The target is cytochrome b562 from Flavobacterium: MKFVKFAVAIVAFLAFQNLQAQSATAKWAPLNEYHELLSKTFHPAEGGNLTPIKNSHDALVQKSEALDVTTMPADLKTSKAVENIAVLQKLTKKLSELITNRAPDVEIMRTFQNVHDVFHRIEESCNHPNR

The starting nanobody, with residues numbered sequentially along each chain, is: DVQLVESGGGLVQAGGSLRLSCAASGFTFSTSRMLWGRQAPGKGREWVSGINASGGSYNYASSVKGRFTISRDNAKNTLYLQMNNLKPEDTALYYCARFVLVTDGDEFDYWGQGTQVTVSS

Here is the predicted structure of the unmutated complex.
Amino acid sequence: MKFVKFAVAIVAFLAFQNLQAQSATAKWAPLNEYHELLSKTFHPAEGGNLTPIKNSHDALVQKSEALDVTTMPADLKTSKAVENIAVLQKLTKKLSELITNRAPDVEIMRTFQNVHDVFHRIEESCNHPNR
Amino acid sequence: DVQLVESGGGLVQAGGSLRLSCAASGFTFSTSRMLWGRQAPGKGREWVSGINASGGSYNYASSVKGRFTISRDNAKNTLYLQMNNLKPEDTALYYCARFVLVTDGDEFDYWGQGTQVTVSS
Repeated sequence: MKFVKFAVAIVAFLAFQNLQAQSATAKWAPLNEYHELLSKTFHPAEGGNLTPIKNSHDALVQKSEALDVTTMPADLKTSKAVENIAVLQKLTKKLSELITNRAPDVEIMRTFQNVHDVFHRIEESCNHPNR
Repeated sequence: DVQLVESGGGLVQAGGSLRLSCAASGFTFSTSRMLWGRQAPGKGREWVSGINASGGSYNYASSVKGRFTISRDNAKNTLYLQMNNLKPEDTALYYCARFVLVTDGDEFDYWGQGTQVTVSS
């Protein structure tokens, strides 16, 4: 049955992506906590709703500050991940400053997209150290 | 030098459609994130829509969602905005922009000159 094979392939693909995406966040609680708030605020932003990040930017800064590399598990601690954590902290603070200063939404969304992309690079670095 | 040249604006009646183009040169378009913004008279710059380098992920401001479609052609170094069911409140100067994130986390953006869209009631 073509439908059954198609459905099985979709489920297997999604399960594989979830396993790969969660390995670093499962090993280091501060990274998972940042990721949860990031996802909760960024997903609405992709739909045009910046209210969640405008309400939570201070909390996101606090979670970025909790990304203390001295507590980072050794098997996650690549030079790229460490470098990008510092970039993430800088961009998260910039995002919060833009929101506090009531910058235009285009500037807020630009910086928020960069925050999201840098987080993705951290996850990639932790899960695939040779990349 | 980086250049972004918008075109396809004009005067259109409410309910009409326009397709904006943004021709990019002076940088590697296929690896850059791009967006459309707009500015109406007396208002700040508004985010309209953004798209990742591959074109596989995109976003829209709530005011345009369902009416506007962002796309890109990396072979032609061109960004597009299809605008359907236009309303007078869509009247603005429309800009495309390139996002740049430098290795140390500094941000730069480059903006085009813009193309005027005017929607009559």

All structures and outcomes here are computed rather than measured, with each effect judged by comparing predicted interfaces.

The first mutant changes the binder's Asn59 to Leu, in CDR2, and is predicted to bind less well than the start, which remains the working design. Asn59 rests against target Glu46 and hydrogen-bonds to target Gln113. Leucine's side chain cannot make that bond, which may be why no reliable bound structure emerges.

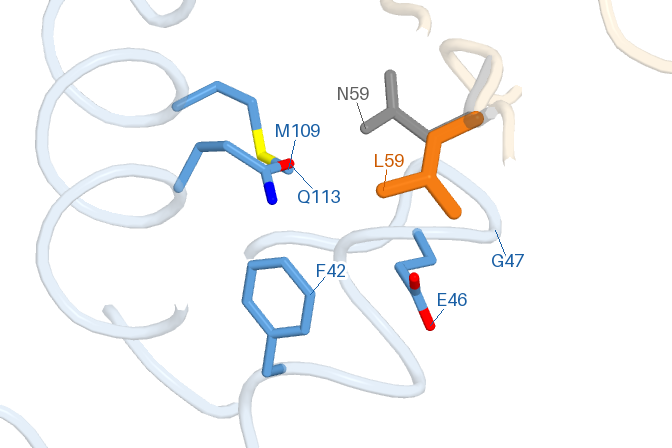
Asn59 to Leu, overlaid on the working design's pose, with the old side chain gray, the new one orange and target residues, including Glu46 and Gln113, blue. The close-ups each come from a single predicted structure, whose polar contacts are dashed; the discussion ignores those that don't recur across predictions.

Leu101 to Glu, in CDR3, lowers predicted affinity. The leucine lies against target Leu91 and Asn114. The mutant cannot be placed with confidence, but burying a charge beside a hydrophobic residue is a plausible cost.

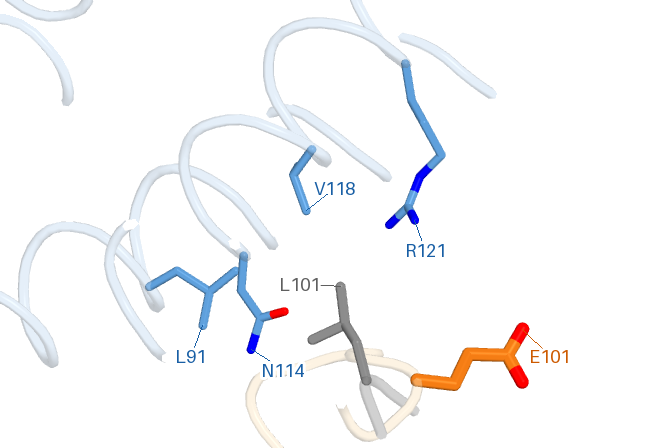
Leu101 to Glu, near target Leu91 and Asn114.

With Phe99 to Tyr, Asp106 to Tyr and Glu107 to Asn in place, modelled binding is weaker. In the working design's CDR3, Phe99 leans on target Arg110, Asp106 pairs with target Lys90, and Glu107 forms salt bridges to target Lys94 and Arg110. The new contacts are uncertain, though removing acids probably suits this basic surface poorly.

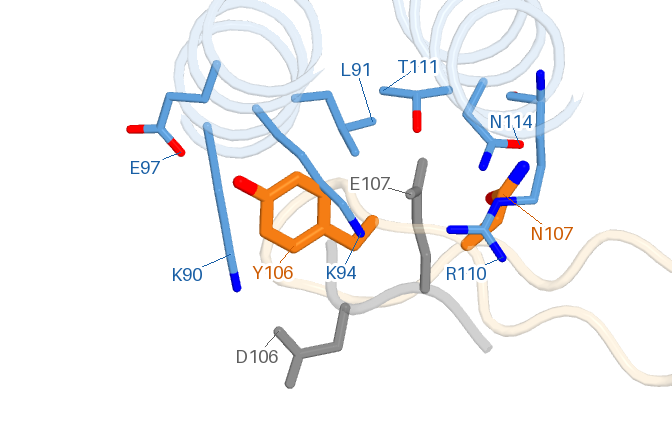
Glu107 to Asn and Asp106 to Tyr, overlaid on the working design's pose near target Lys90, Lys94 and Arg110.

Glu107 to Tyr alone is expected to weaken binding. Besides its salt bridges, the glutamate hydrogen-bonds to target Thr111 and Asn114 and touches target Leu91. A bulky, neutral ring seems unable to replace that network, and the mutant has no dependable pose.

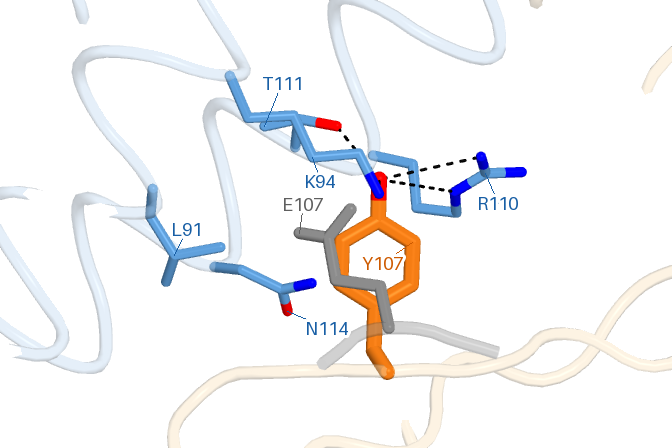
Glu107 to Tyr, among target Leu91, Lys94, Arg110, Thr111 and Asn114.

The Asn59 to Ala mutant is predicted to associate less readily than the working design. Its placement is unresolved, but alanine has no amide to offer target Gln113. Since both a small and a larger nonpolar residue fall short, polarity probably matters here.

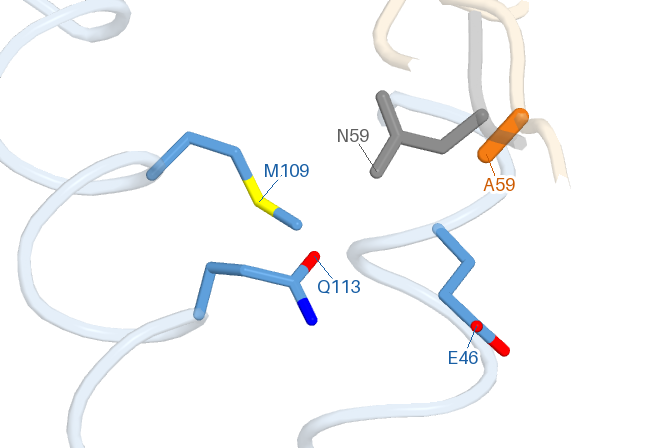
Asn59 to Ala, with target Glu46, Met109 and Gln113.

Combining Asn59 to Phe, Leu101 to His and Asp109 to Gly is expected to leave the nanobody less able to bind. This removes the amide facing target Gln113, puts a more polar group by target Leu91, and deletes a CDR3 salt bridge to target Arg110. No trustworthy complex results, and any of these changes could be responsible.

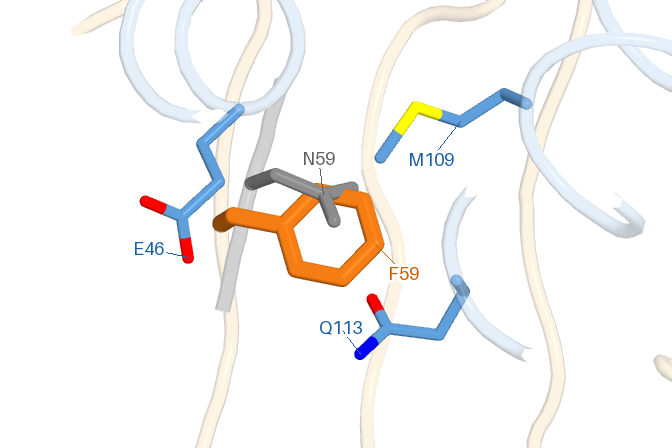
Asn59 to Phe, with target Glu46, Met109 and Gln113.

The CDR3 mutant Gly105 to Leu, Asp106 to Tyr and Glu107 to Arg has lower computed affinity. Gly105 only grazes target Val87, Lys90 and Leu91, while the acids beside it pair with target Lys90, Lys94 and Arg110. The new geometry is unclear, but repulsion between the incoming arginine and that patch is a reasonable suspect.

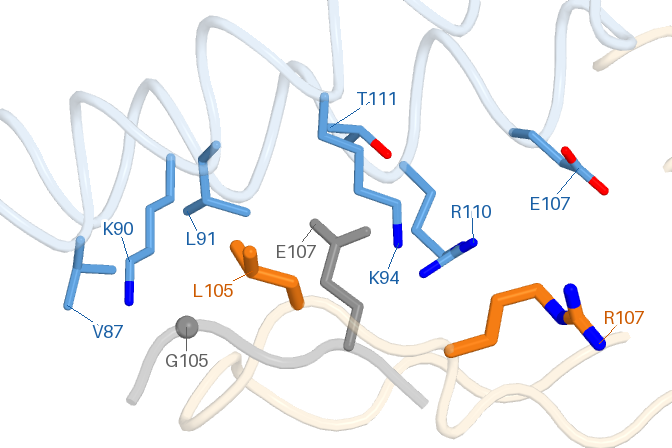
Glu107 to Arg and Gly105 to Leu, near target Val87, Lys90, Lys94 and Arg110.

With Arg33 to Ser, Asn59 to Ala and Thr103 to Val, predicted binding is weaker. Arg33, in CDR1, forms a salt bridge with target Asp117 and a hydrogen bond with target Asn114, while Thr103, in CDR3, brushes target Val87. The mutant has no convincing pose, and because Ala59 is unfavorable alone, it says little about the other two mutations.

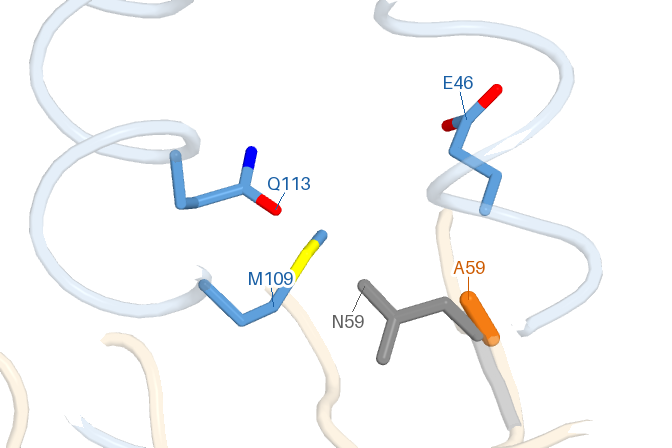
Asn59 to Ala, superimposed on the working design's pose beside target Glu46, Met109 and Gln113.

Arg33 to Gln, Phe99 to Asp and Leu101 to Glu together weaken modelled binding. The original residues contact target Asp117, Arg110 and Leu91, respectively, and their replacements cannot be located reliably. An acid near target Arg110 might look attractive, but it costs an aromatic ring and arrives with the already unfavorable Glu101.

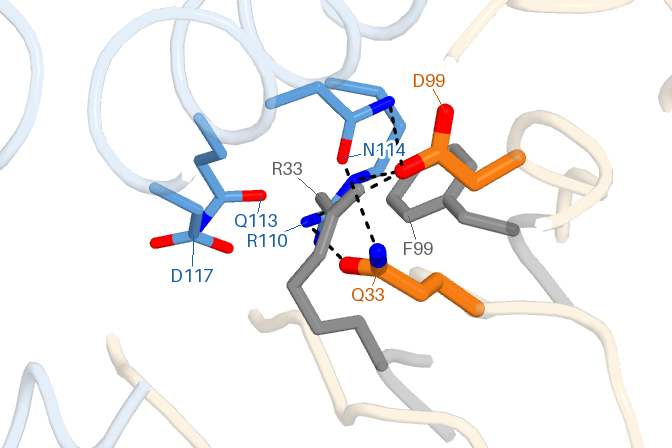
Arg33 to Gln and Phe99 to Asp, with target Arg110, Gln113, Asn114 and Asp117.

The Ser57 to Asp mutant, in CDR2, is expected to engage the target less readily. The serine only skims target Glu46. Aspartate could bring like charges together, although without a credible bound structure that remains an inference.

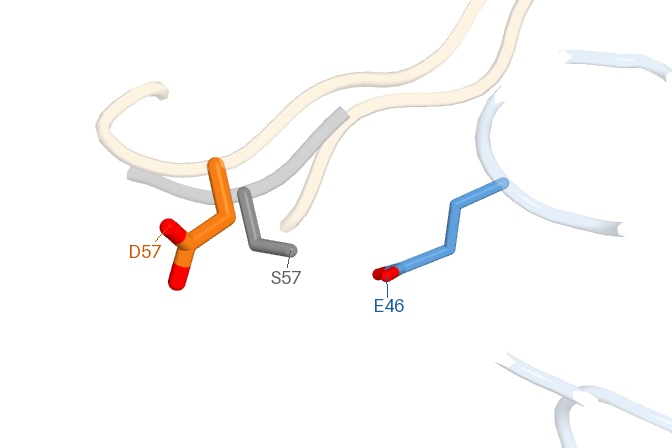
Ser57 to Asp, beside target Glu46.

Arg33 to Ala, Glu107 to Arg and Asp109 to Ser make a poorer predicted binder. They remove the side chains that form salt bridges to target Asp117, Lys94 and Arg110, and no clear pose emerges. Target Arg110 loses its acidic partners and may face another arginine, which probably contributes.

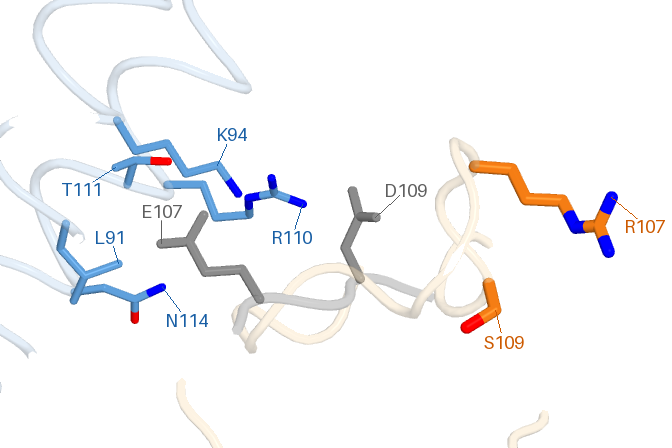
Glu107 to Arg and Asp109 to Ser, overlaid on the working design's pose near target Lys94 and Arg110.

Phe99 to Glu, Asp104 to Tyr and Asp109 to Met, all in CDR3, are computed to lower affinity as a set. Phe99 and Asp109 both press against target Arg110, while Asp104 has a backbone hydrogen bond with target Lys90. The new contacts are unknown, but losing both ring and charge around that arginine may be costly. The start is still the working design.

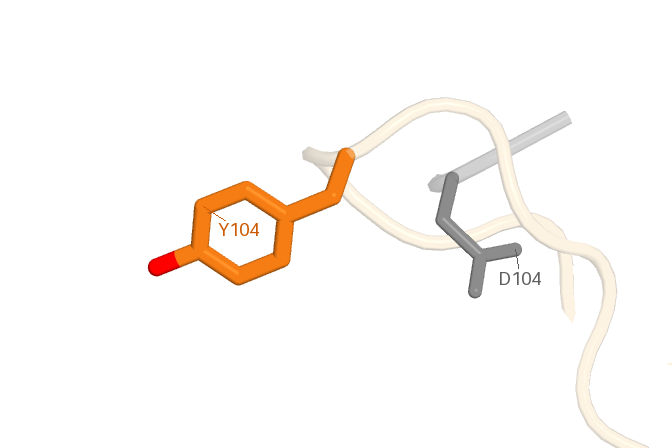
Asp104 to Tyr, with no target residue close enough to draw.

With Arg33 to Ser, Leu101 to Val and Thr103 to Asp, predicted binding is far stronger, and this becomes the working design. Ser33 hydrogen-bonds to target Asp117 in place of arginine's salt bridge and wider contacts. Val101 keeps the packing against target Leu91 and Asn114, and Asp103, like threonine, merely brushes target Val87.

Elsewhere, binder Trp47, Asn59 and Phe99 gain packing against target Arg110, Met109 and Gln113, respectively, while the binder's framework Arg45 loses its salt bridge to target Glu107. Smaller side chains may let the surfaces settle together, though no single mutation can take the credit.

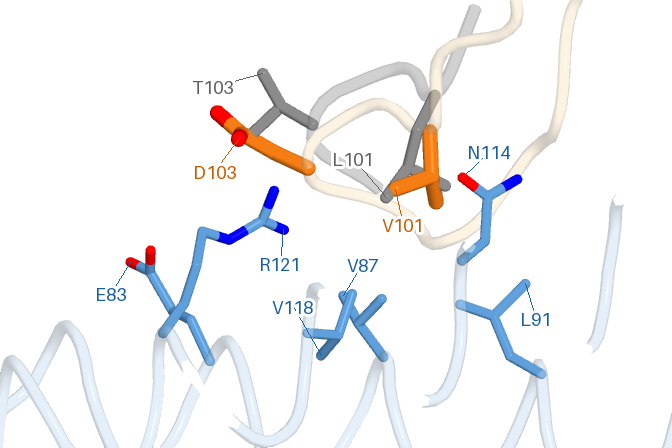
Leu101 to Val and Thr103 to Asp, near target Val87, Leu91 and Asn114.

Leu35 to Tyr, Asn52 to Ser and Asp103 to Gly improve modelled binding, and all three carry forward. In CDR1, Leu35 has no stable contact in the working design, whereas tyrosine just reaches target Val106. Position 52, in CDR2, makes no lasting contact either way, and position 103 still only grazes target Val87. These small differences do not explain the gain.

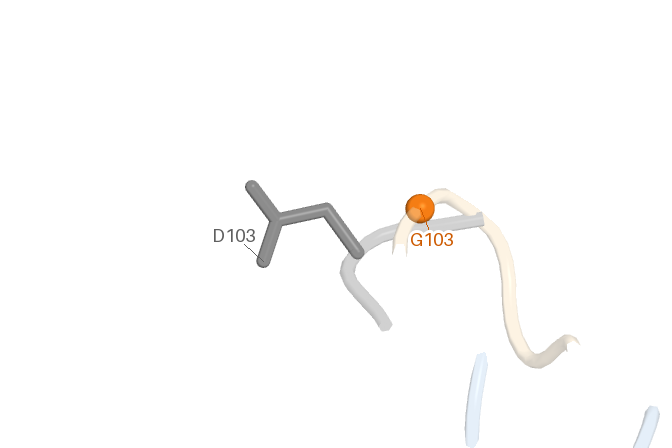
Asp103 to Gly, with no target residue near enough to show.

The CDR2 mutant Ala53 to Pro, Tyr58 to Thr and Asn59 to Ala is predicted to associate far less readily than the working design. Pro53 picks up a faint contact with target Asp117, and position 58 stays marginal at target Glu46. Ala59 still touches that glutamate but loses the packing on target Met109 and the hydrogen bond to target Gln113, a likely part of the cost. Binder Trp47 also comes away from target Arg110.

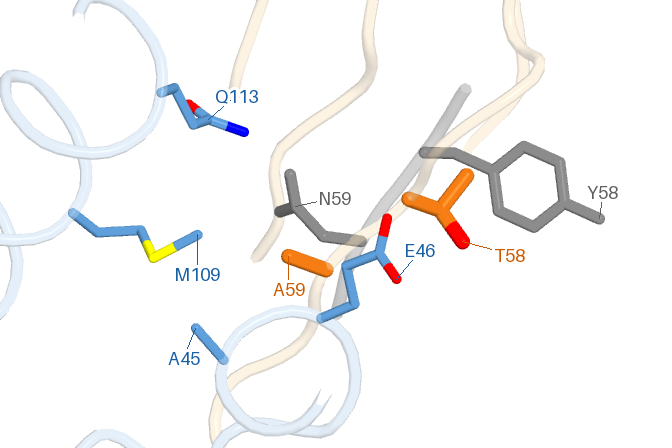
Asn59 to Ala and Tyr58 to Thr, with target Ala45, Glu46, Met109 and Gln113.

Ser33 to Thr, Asn59 to Ala and Phe108 to Tyr are expected to leave the nanobody much less able to bind. In the working design, Ser33 and CDR3's Phe108 make only glancing contact with target Asp117 and Arg110, respectively. The mutant cannot be placed reliably, and losing the well-connected Asn59 is the most plausible cause, though it is not isolated here.

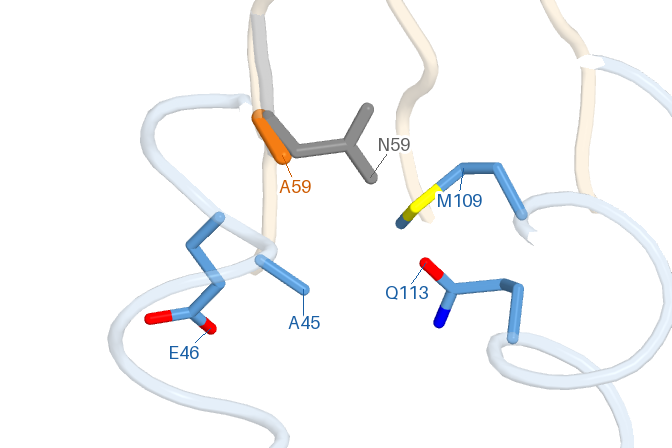
Asn59 to Ala, laid over the working design's pose near target Glu46, Met109 and Gln113.

The combination of Thr31 to Tyr, Gly56 to Ser and Asn59 to Ala sharply lowers computed affinity, so the working design stands. Neither Thr31 in CDR1 nor Gly56 in CDR2 consistently touches the target. The new pose is uncertain, but suspicion again falls on losing asparagine's hold on target Gln113 and Met109.

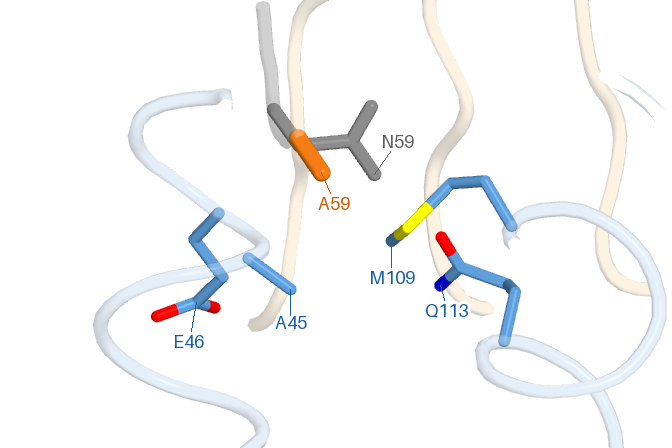
Asn59 to Ala, beside target Ala45, Glu46, Met109 and Gln113.

With Val100 to Gly in CDR3, predicted binding is stronger, and the mutation is kept. Valine makes no steady contact, whereas glycine forms a backbone hydrogen bond to target Asn114. Removing the branched side chain may free the loop to approach the target helix. Binder Glu107 loses its packing against target Arg110 but retains the salt bridge.

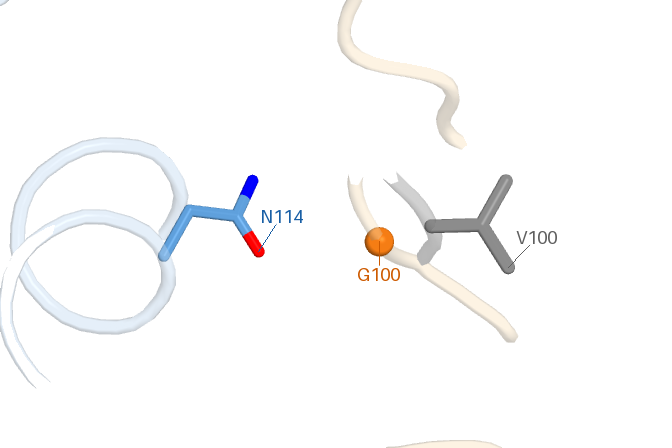
Val100 to Gly, with target Asn114.

The best design overall carries Arg33 to Ser, Leu35 to Tyr, Asn52 to Ser, Val100 to Gly, Leu101 to Val and Thr103 to Gly. It has a confidently modelled interface and is predicted to bind far better than the start: DVQLVESGGGLVQAGGSLRLSCAASGFTFSTSSMYWGRQAPGKGREWVSGISASGGSYNYASSVKGRFTISRDNAKNTLYLQMNNLKPEDTALYYCARFGVVGDGDEFDYWGQGTQVTVSS

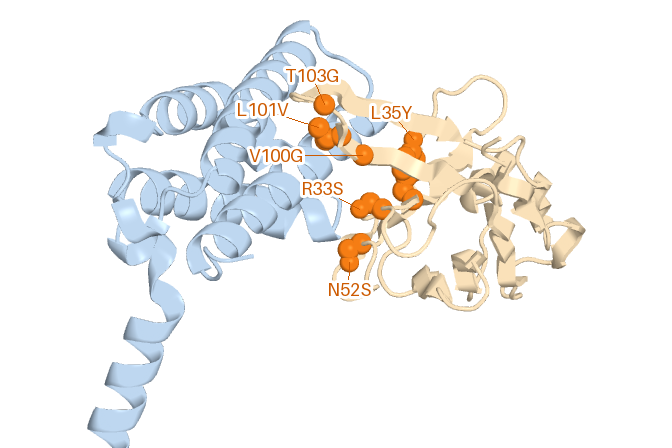
The whole complex, with the target pale blue, the binder pale orange and side chains that differ from the start as orange spheres.

Against this mostly helical site, the predictions favor an acidic CDR3. Binder Asp104 and Asp106 pair with target Lys90, Glu107 with target Lys94 and Arg110, and Asp109 with target Arg110. The evidence is clearest for Glu107, the only one of these changed alone. Beside the acids, the favored loop has Phe99 lying across target Arg110, Gln113 and Asn114, a glycine at 100 for the backbone bond, and a compact hydrophobic residue at 101 against target Leu91.

Outside CDR3, the predictions favor keeping binder Asn59 for its hydrogen bond to target Gln113, since every mutant that replaces it fares worse. The framework contributes too, with Trp47 covering target Val106, Met109 and Arg110, and the Tyr60 backbone bonding to that of target Glu46 and Gly48. A small, polar Ser33 by target Asp117 and an aromatic Tyr35 on target Val106 fit well, although neither is tested alone. The changes to avoid, by these predictions, are nonpolar replacements for binder Asn59, acids at binder positions 57 and 101, and loss of the negative charge at binder position 107.